The target is the exosome complex component Csl4 from Thermofilum.

Target sequence: METPDKKQIVIPGEEIATIEEYSPGKNVFQDTGDGLIKSKKVGRLRLDVKTHVAEVESMKTHKNVLTKNEVVYAVVERFEDPIAVLRIIYSESKKTPIVPSVTGILHVANASNSRVRYLSDVFGYGDIVRAYVVEEGGPPFYLSTRGRQFGVIVAKCPKCMSSMRKRGIVLYCPQCGYKTKNKKISLYYLLK

Starting minibinder sequence: ELTEKQQIIRILFKAGLRMMLEKIEEIFVKKYGKGKNSKEFKEVKKKYKKKHKKEMKEFLKEI

Structure prediction before any mutation:
């Protein structure tokens, strides 16, 4: 019988199995109180059906090594005018997760080629953003979303936190009907 | 097997989930004075996780 060998990449804290089905192996832990096995590290999931062991094969990551013009994906964490604080998750340029995640700073002046007064007008909490690194020497790393290829690639609805879809120039929430035209949207927006 | 693009997007959605759950927990504790282990919070968390998982799966099929 073939052992499941999913090439799925999991991240720290991700739920991967139940203790009722599997025993924790390498690079995983059992969370008390919920009966779930979770990953300790970034890596490839391995669920061995013969031994009933769940483990994660750790992969190399290159944390804290971002260079000028490097393209990254980040999640909007909070706003402290005149900046947004983002959590950098993945380097597109290096094709690798950034673990642990590092802080990115997006200054309002670097948000768009058009004038932006407040970052919270064009970004929202939990938005997934494509950006590039403006200068080396972080963390924190300074980011820019100037240019059409940079900006929000998945927006979160401020009312219900569902992912928003794009129809023409409008982003809408399919769950609650909230709509907006104000986001700094990347050409590569994912949900259409 | 997920493509490279699909794996990137899955990673981003999973990281977003963790951030959203941390924020929901923060708001819940602050507004209601109940601990993160309360029955009420566990139900909110479970509902959001289920919705998020469904959204991610639908999206991965589209790309």
């Amino acid at each position: 019988m073939e052992t499941p060998d999913k090439k799925q990449i999991v991240i720290p804290g991700e739920e991967i199995a139940t203790i009722e089905e599997y025993s924790p192996g390498k690079n995983v832990f059992q969370d008390t109180g919920d009966g779930l096995i979770k990953s300790k590290k970034v890596g490839r999931l391995r669920l061995d059906v013969k031994t009933h062991v769940a483990e994660v094969e750790s992969m190399k990551t290159h944390k804290n090594v971002l260079t000028k013009n490097e393209v990254v994906y980040a999640v909007v964490e909070r706003f402290e005018d005149p900046i947004a604080v983002l959590r950098i998750i993945y380097s597109e340029s290096k094709k690798t997760p950034i673990v642990p995640s590092v802080t990115g700073i997006l200054h309002v002046a670097n948000a768009s080629n058009s004038r932006v007064r407040y970052l919270s007008d064009v970004f929202g909490y939990g938005d997934i953003v494509r950006a590039y690194v403006v200068e080396e020497g972080g963390p924190p790393f300074y980011l820019s979303t100037r240019g059409r290829q940079f900006g929000v690639i998945v927006a979160k609805c401020p009312k219900c936190m569902s992912s928003m879809r794009k129809r023409g120039i409008v982003l809408y929430c399919p769950q609650c009907g909230y709509k907006t035209k104000n986001k700094k949207i990347s050409l590569y927006y994912l949900l259409k | 097997e997920l493509t490279e693009k699909q794996q990137i997007i899955r990673i981003l959605f999973k990281a977003g989930l963790r951030m959203m759950l941390e924020k929901i927990e923060e708001i819940f504790v602050k507004k209601y004075g109940k601990g993160k282990n309360s029955k009420e919070f566990k139900e909110v968390k479970k509902k959001y996780k289920k919705k998020h998982k469904k959204e991610m799966k639908e999206f991965l099929k589209e790309i």

All structures and binding outcomes here are predictions from evaluating computer-modelled interfaces, not measurements.

## Variant 1: I8L+I9R

In the binder's first helix, Ile8 rests against target Tyr73 and Tyr90, and Ile9 against target Leu190. I8L+I9R is predicted to bind far more weakly, so the starting design remains the current lead.

Both new side chains keep the same partners, but binder Leu12 loses target Ile128, while binder Ile11 gains target Pro97. A charged arginine may suit the hydrophobic Leu190 poorly, although this pair cannot show which mutation is responsible.

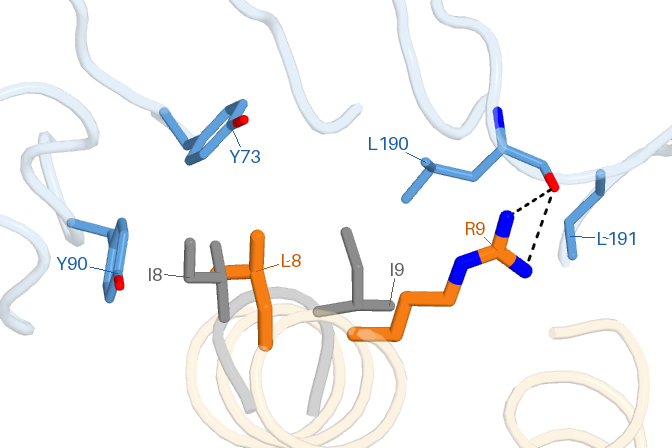
I8L+I9R, with old side chains in gray, new ones in orange, and target Tyr73, Tyr90, Leu190 and Leu191 in blue. Throughout, dashed lines are the polar contacts of just the one model drawn; the text goes by what most predictions agree on, which may be fewer bonds.

## Variant 2: K51F+F59Y

In the binder's second helix, Lys51 hydrogen-bonds to target Ser162 and the Cys160 backbone, while Phe59 lies against target Leu190 and Leu191. K51F+F59Y is favored by the calculation and becomes the current lead.

Phe51 trades the hydrogen bonds for packing against target Ser162 and Gln175. Tyr59 touches target Ser163, Arg165 and Leu191 and hydrogen-bonds to the Ser163 backbone. Binder Glu55 also gains a salt bridge to target Lys156. Aromatic rings may cover this partly polar surface well, with tyrosine offering a hydroxyl that phenylalanine lacks.

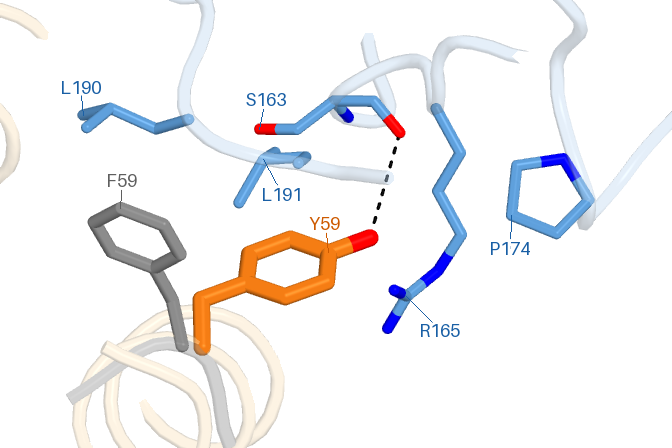
F59Y with target Ser163, Arg165, Leu190 and Leu191.

## Variant 3: E1D+R10I+Y48E

Binder Glu1 has no stable partner in the current lead. Arg10 forms a salt bridge with target Glu14 and hydrogen-bonds to the target's Ile9 backbone, while Tyr48 leans on target Met161 and bonds to its backbone. E1D+R10I+Y48E comes out far behind in the prediction and is dropped.

The binder shifts position. Ile10 touches target Ile9, Glu48 makes no lasting contact, and binder Met20 loses target Tyr125. Removing polar anchors from both helices at once may explain the size of the loss.

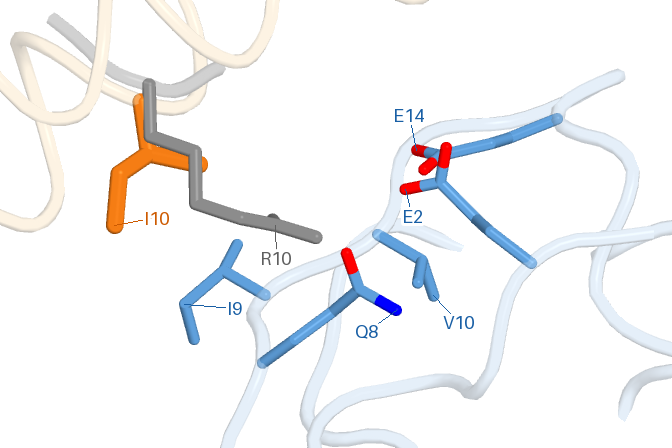
R10I with target Gln8, Ile9, Val10 and Glu14.

## Variant 4: E1R

E1R reverses the charge of the binder's unengaged N-terminal residue. Predicted binding is essentially unchanged, and the current lead keeps Glu1.

Arg1 reaches target Lys7, but a contact from a presumably mobile chain end probably contributes little.

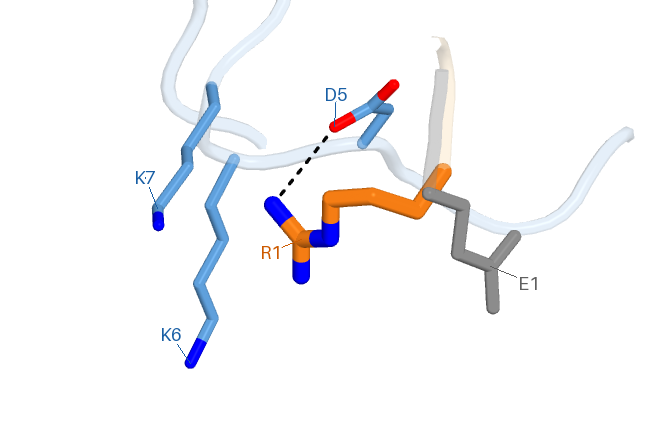
E1R with target Asp5, Lys6 and Lys7.

## Variant 5: E1D+Q7M+F13Q

Alongside the free Glu1, this variant changes binder Gln7, which touches target Ile9, and Phe13, which sits against target Ile128 and Val154. E1D+Q7M+F13Q is strongly disfavored by the calculation and is discarded.

The binder cannot be placed reliably, so its new contacts are unknown. Putting polar glutamine against a hydrophobic patch at position 13 is a plausible cause, though that mutation is not tested alone.

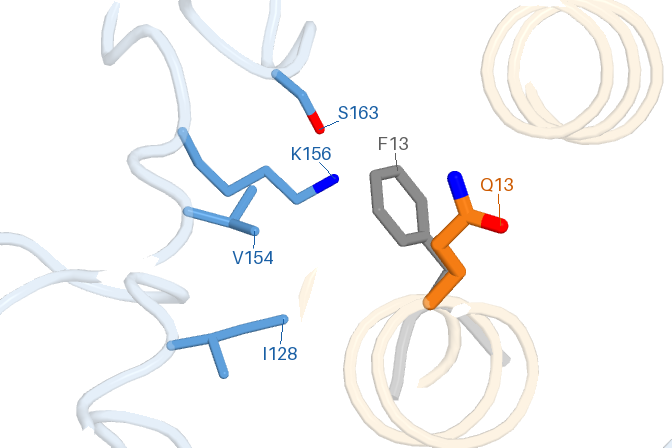
F13Q with target Ile128, Val154, Lys156 and Ser163.

## Variant 6: A15S

A15S adds a hydroxyl to binder Ala15, a first-helix residue that meets target Ile89. Predicted binding is weaker, so alanine stays.

Ser15 still touches Ile89, while binder Phe13 loses target Ile128 and binder Ile11 gains target Pro97. The likely cost is desolvation: a hydroxyl pressed against a hydrocarbon side chain gives up water without receiving a hydrogen bond in return.

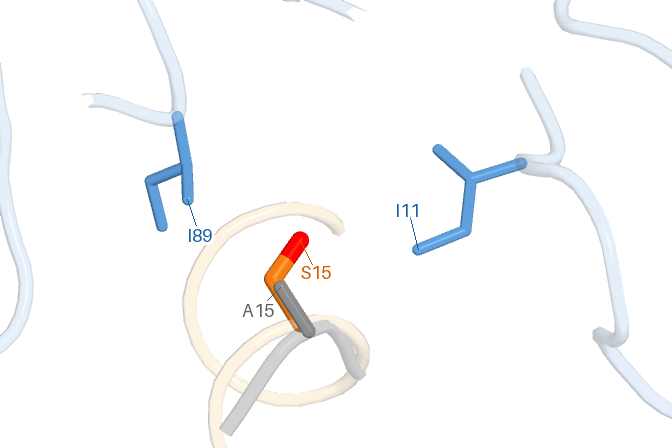
A15S with target Ile11 and Ile89.

## Variant 7: G16Q

G16Q places a side chain on binder Gly16, which has no persistent target contact from its place in the first helix. The variant is predicted to bind more tightly and becomes the current lead.

Gln16 hydrogen-bonds to the backbone of target Gly126 and lies against Ile128 and Lys156. Binder Met20 and Tyr48 also engage that lysine, and binder Gln7 bonds to the target's Ile9 backbone. Glutamine appears to fill unused space while satisfying a backbone polar group. It may also steady the helix, since glycine is a poor helix former.

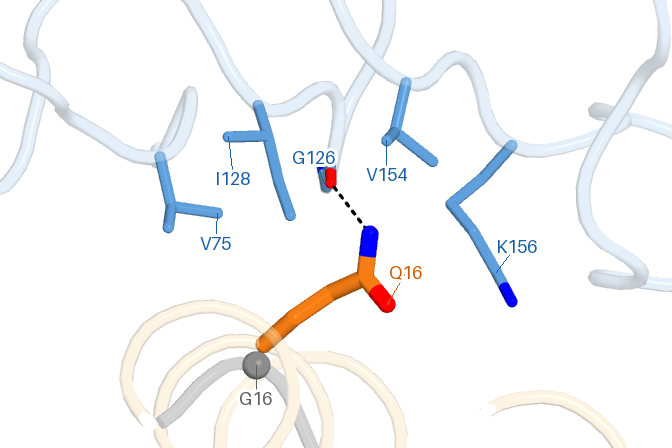
G16Q with target Gly126, Ile128, Val154 and Lys156.

## Variant 8: K14R+E22M

On the binder's first helix, Lys14 lies against target Glu14, and Glu22 only grazes target Tyr125. K14R+E22M comes out about level in the prediction and is not adopted.

Arg14 keeps the same partner, and Met22 finds none. Preserving the charge at one site and giving up a marginal contact at the other would be expected to change little.

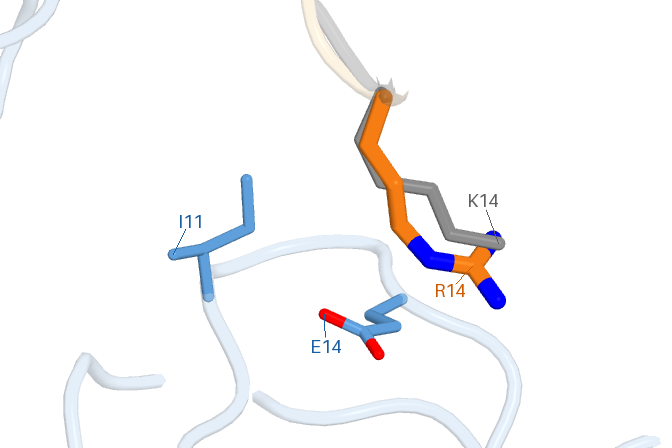
K14R with target Ile11 and Glu14.

## Variant 9: K5Y+I8L

Binder Lys5 brushes target Leu190, and Ile8 rests on target Tyr73 and Tyr90. The calculation shows no clear preference for K5Y+I8L, so the current lead stands.

Tyr5 remains peripheral, and Leu8 keeps the target tyrosines. Nearby, hydrogen bonding to the target's Ile9 backbone passes from binder Gln7 and Arg10 to Lys14. Leucine seems acceptable at position 8, which points toward I9R as the problem in variant 1, although the surrounding sequences differ.

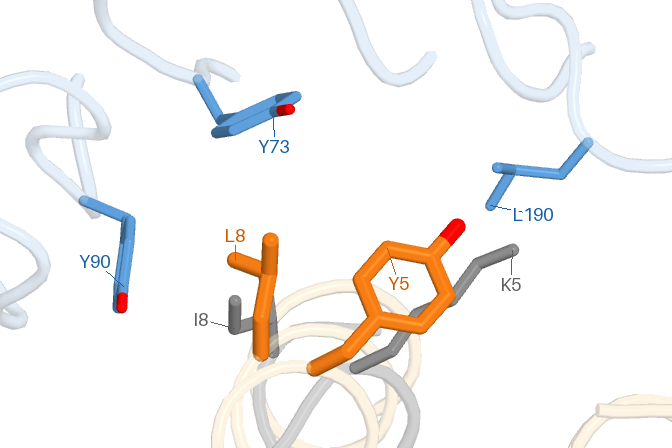
K5Y+I8L with target Tyr73, Tyr90 and Leu190.

## Variant 10: Q7K+R10I+M19V

Binder Gln7 and Arg10 both hydrogen-bond to the target's Ile9 backbone, and Arg10 also touches target Gln8 and pairs with Glu14. Farther along the helix, binder Met19 contacts target Val75, Glu77 and Tyr125. Q7K+R10I+M19V comes out ahead in the prediction, and all three mutations enter the current lead.

Ile10 rests on target Ile9, and Val19 keeps target Val75 and Glu77. Binder Lys14 takes over the backbone hydrogen bond and the salt bridge, which may compensate for losing arginine. The gain comes despite Lys7 lying near the like-charged target Arg44, and it cannot be assigned to one mutation. R10I also appeared in variant 3, so suspicion there moves toward Y48E.

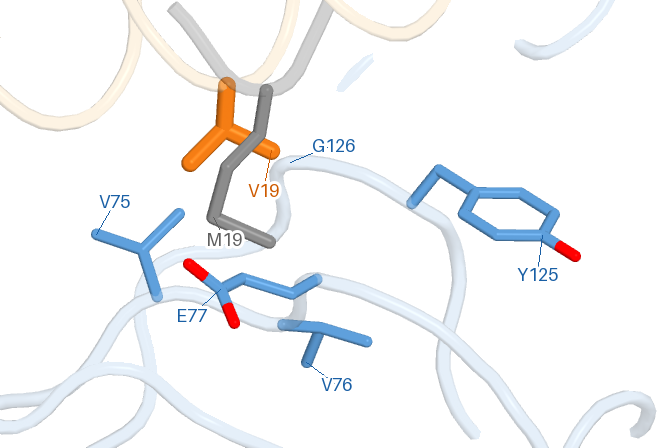
M19V with target Val75, Glu77 and Tyr125.

## Variant 11: E58K

E58K reverses the charge of binder Glu58, a second-helix residue without a regular target partner. Predicted binding stays about the same, and Glu58 is retained.

Lys58 sits near target Arg165. The like charges carry no evident penalty, perhaps because water screens them and the flexible side chains can move apart.

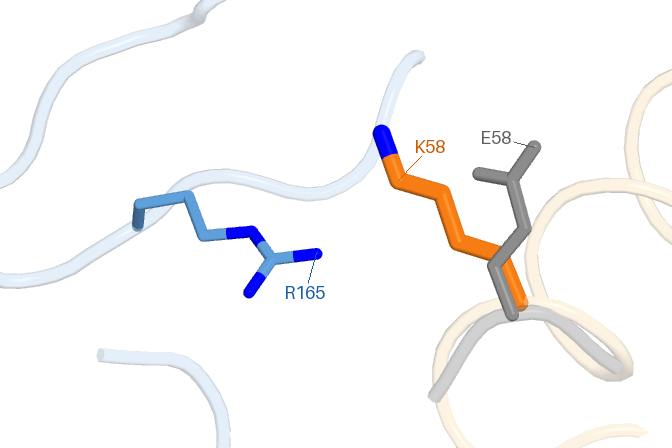
E58K with target Arg165.

## Variant 12: I11L

I11L moves the branch point of binder Ile11, which touches target Val42 and Met59. It is neither favored nor disfavored by the calculation, leaving the current lead in place.

Leu11 meets target Ile11 and Pro97 instead. Binder Lys7 leaves target Arg44 and replaces binder Lys14 in bonding to the target's Ile9 backbone. This hydrophobic surface appears broad enough to accept either isomer.

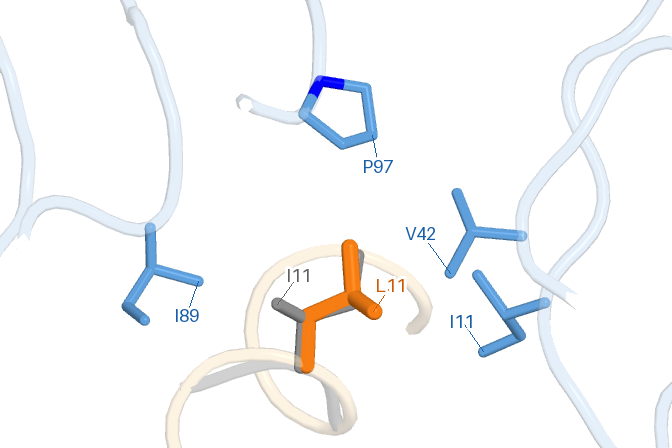
I11L, with the old binder overlaid on the new pose, beside target Ile11, Val42, Ile89 and Pro97.

## Variant 13: E1M+K14L

In the current lead, Glu1 forms a salt bridge with target Arg44. Binder Lys14 pairs with target Glu14, touches target Ile11 and bonds to the target's Ile9 backbone. E1M+K14L is predicted to bind about as tightly and is not carried forward.

Neither new side chain holds a contact. However, binder Lys7 picks up the Glu14 salt bridge and the backbone bond, and binder Leu2 reaches target Ile11. Neighboring residues seem able to stand in for one another here.

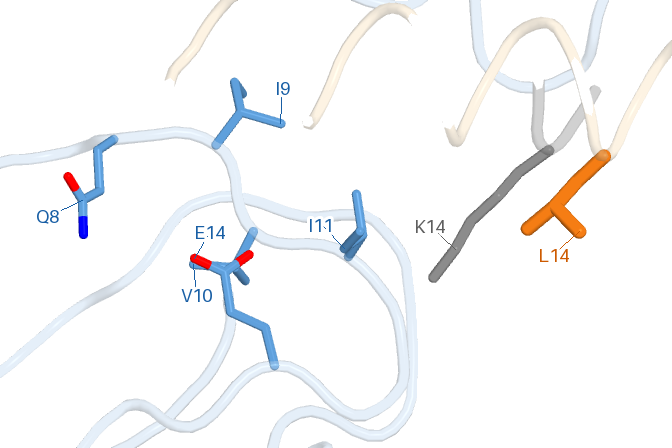
K14L with target Ile9, Ile11 and Glu14.

## Variant 14: E1D+Q16D+E55N

Binder Glu1 pairs with target Arg44, and Gln16 engages target Gly126, Ile128 and Lys156. Binder Glu55 forms a salt bridge with that lysine, touches target Ser162, and hydrogen-bonds to the side chain and backbone of Ser163. With E1D+Q16D+E55N, predicted binding is much weaker, and the variant is set aside.

No dependable bound arrangement emerges, so the explanation is tentative. Aspartate may be too short to reach Gly126 and costly to bury beside Ile128, while neutral asparagine cannot preserve the salt bridge to Lys156.

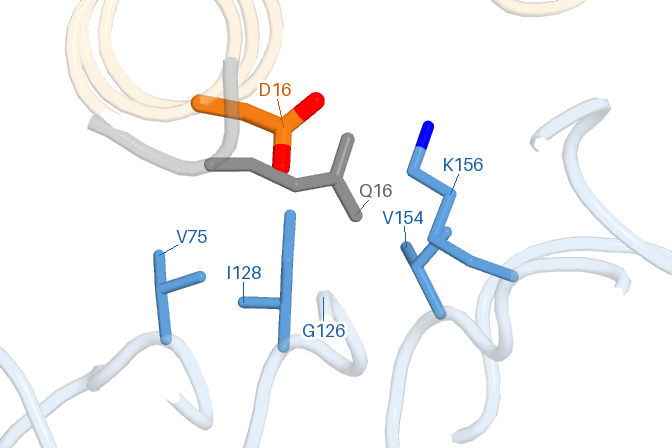
Q16D with target Gly126, Ile128, Val154 and Lys156.

## Variant 15: E1D+I11L

E1D+I11L shortens binder Glu1, the partner of target Arg44, and reshapes binder Ile11, which meets target Val42 and Met59. The prediction is roughly a tie, so neither mutation is kept.

Asp1 loses the salt bridge, and Leu11 again settles on target Ile11 and Pro97. Since I11L alone is also neutral, E1D appears harmless and is an unlikely cause of the large losses in variants 3, 5 and 14.

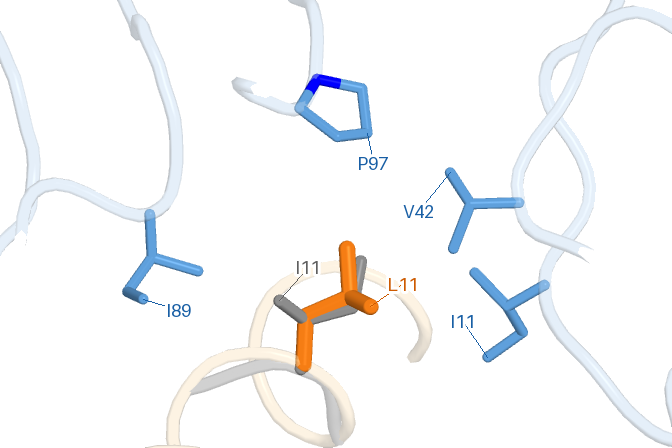
I11L with target Ile11, Val42, Ile89 and Pro97, the old binder superimposed on the new pose.

## The final design and the target's preferences

The best design is variant 10, which carries Q7K+R10I+G16Q+M19V+K51F+F59Y. It comes out far ahead of the start in the prediction, and its interface is modelled with confidence.

Final sequence: ELTEKQKIIIILFKAQLRVMLEKIEEIFVKKYGKGKNSKEFKEVKKKYKKFHKKEMKEYLKEI

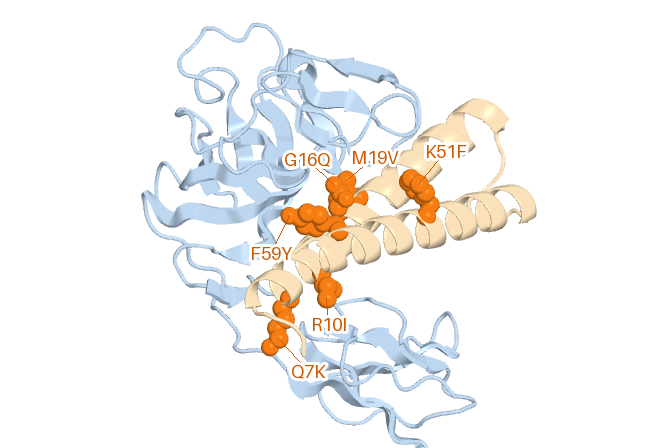
The whole final complex, with the target in pale blue, the binder in pale orange, and side chains that differ from the start as orange spheres.

The predictions favor a hydrophobic face on the binder's first helix. Ile8, Leu12, Phe13, Ala15 and Val19 cover the target strands bearing Tyr73, Val75, Ile89, Tyr90, Ile128 and Val154, and binder position 11 accepts isoleucine or leucine. Within this face, a glutamine at position 16 that reaches the target's Gly126 backbone is the only improvement traced to a single mutation.

On the second helix, the favored design combines aromatic rings with polar anchors. Binder Tyr48 engages target Lys156 and Met161, Phe51 covers target Ser162, and Glu55 links target Lys156 and Ser163. Binder Tyr59 ends up against target Leu190 and Leu191, now bonded to the Leu190 backbone. Binder Glu62 pairs with target Arg165 but is never varied.

The calculation tolerates the changes tried at binder positions 1, 5, 22 and 58, and a basic residue at 7, 10 or 14 can serve target Glu14. It disfavors serine at position 15. With less certainty, because the mutations come in groups, it also argues against arginine at 9, a polar replacement for Phe13, a short acid at 16, and giving up Tyr48 or Glu55.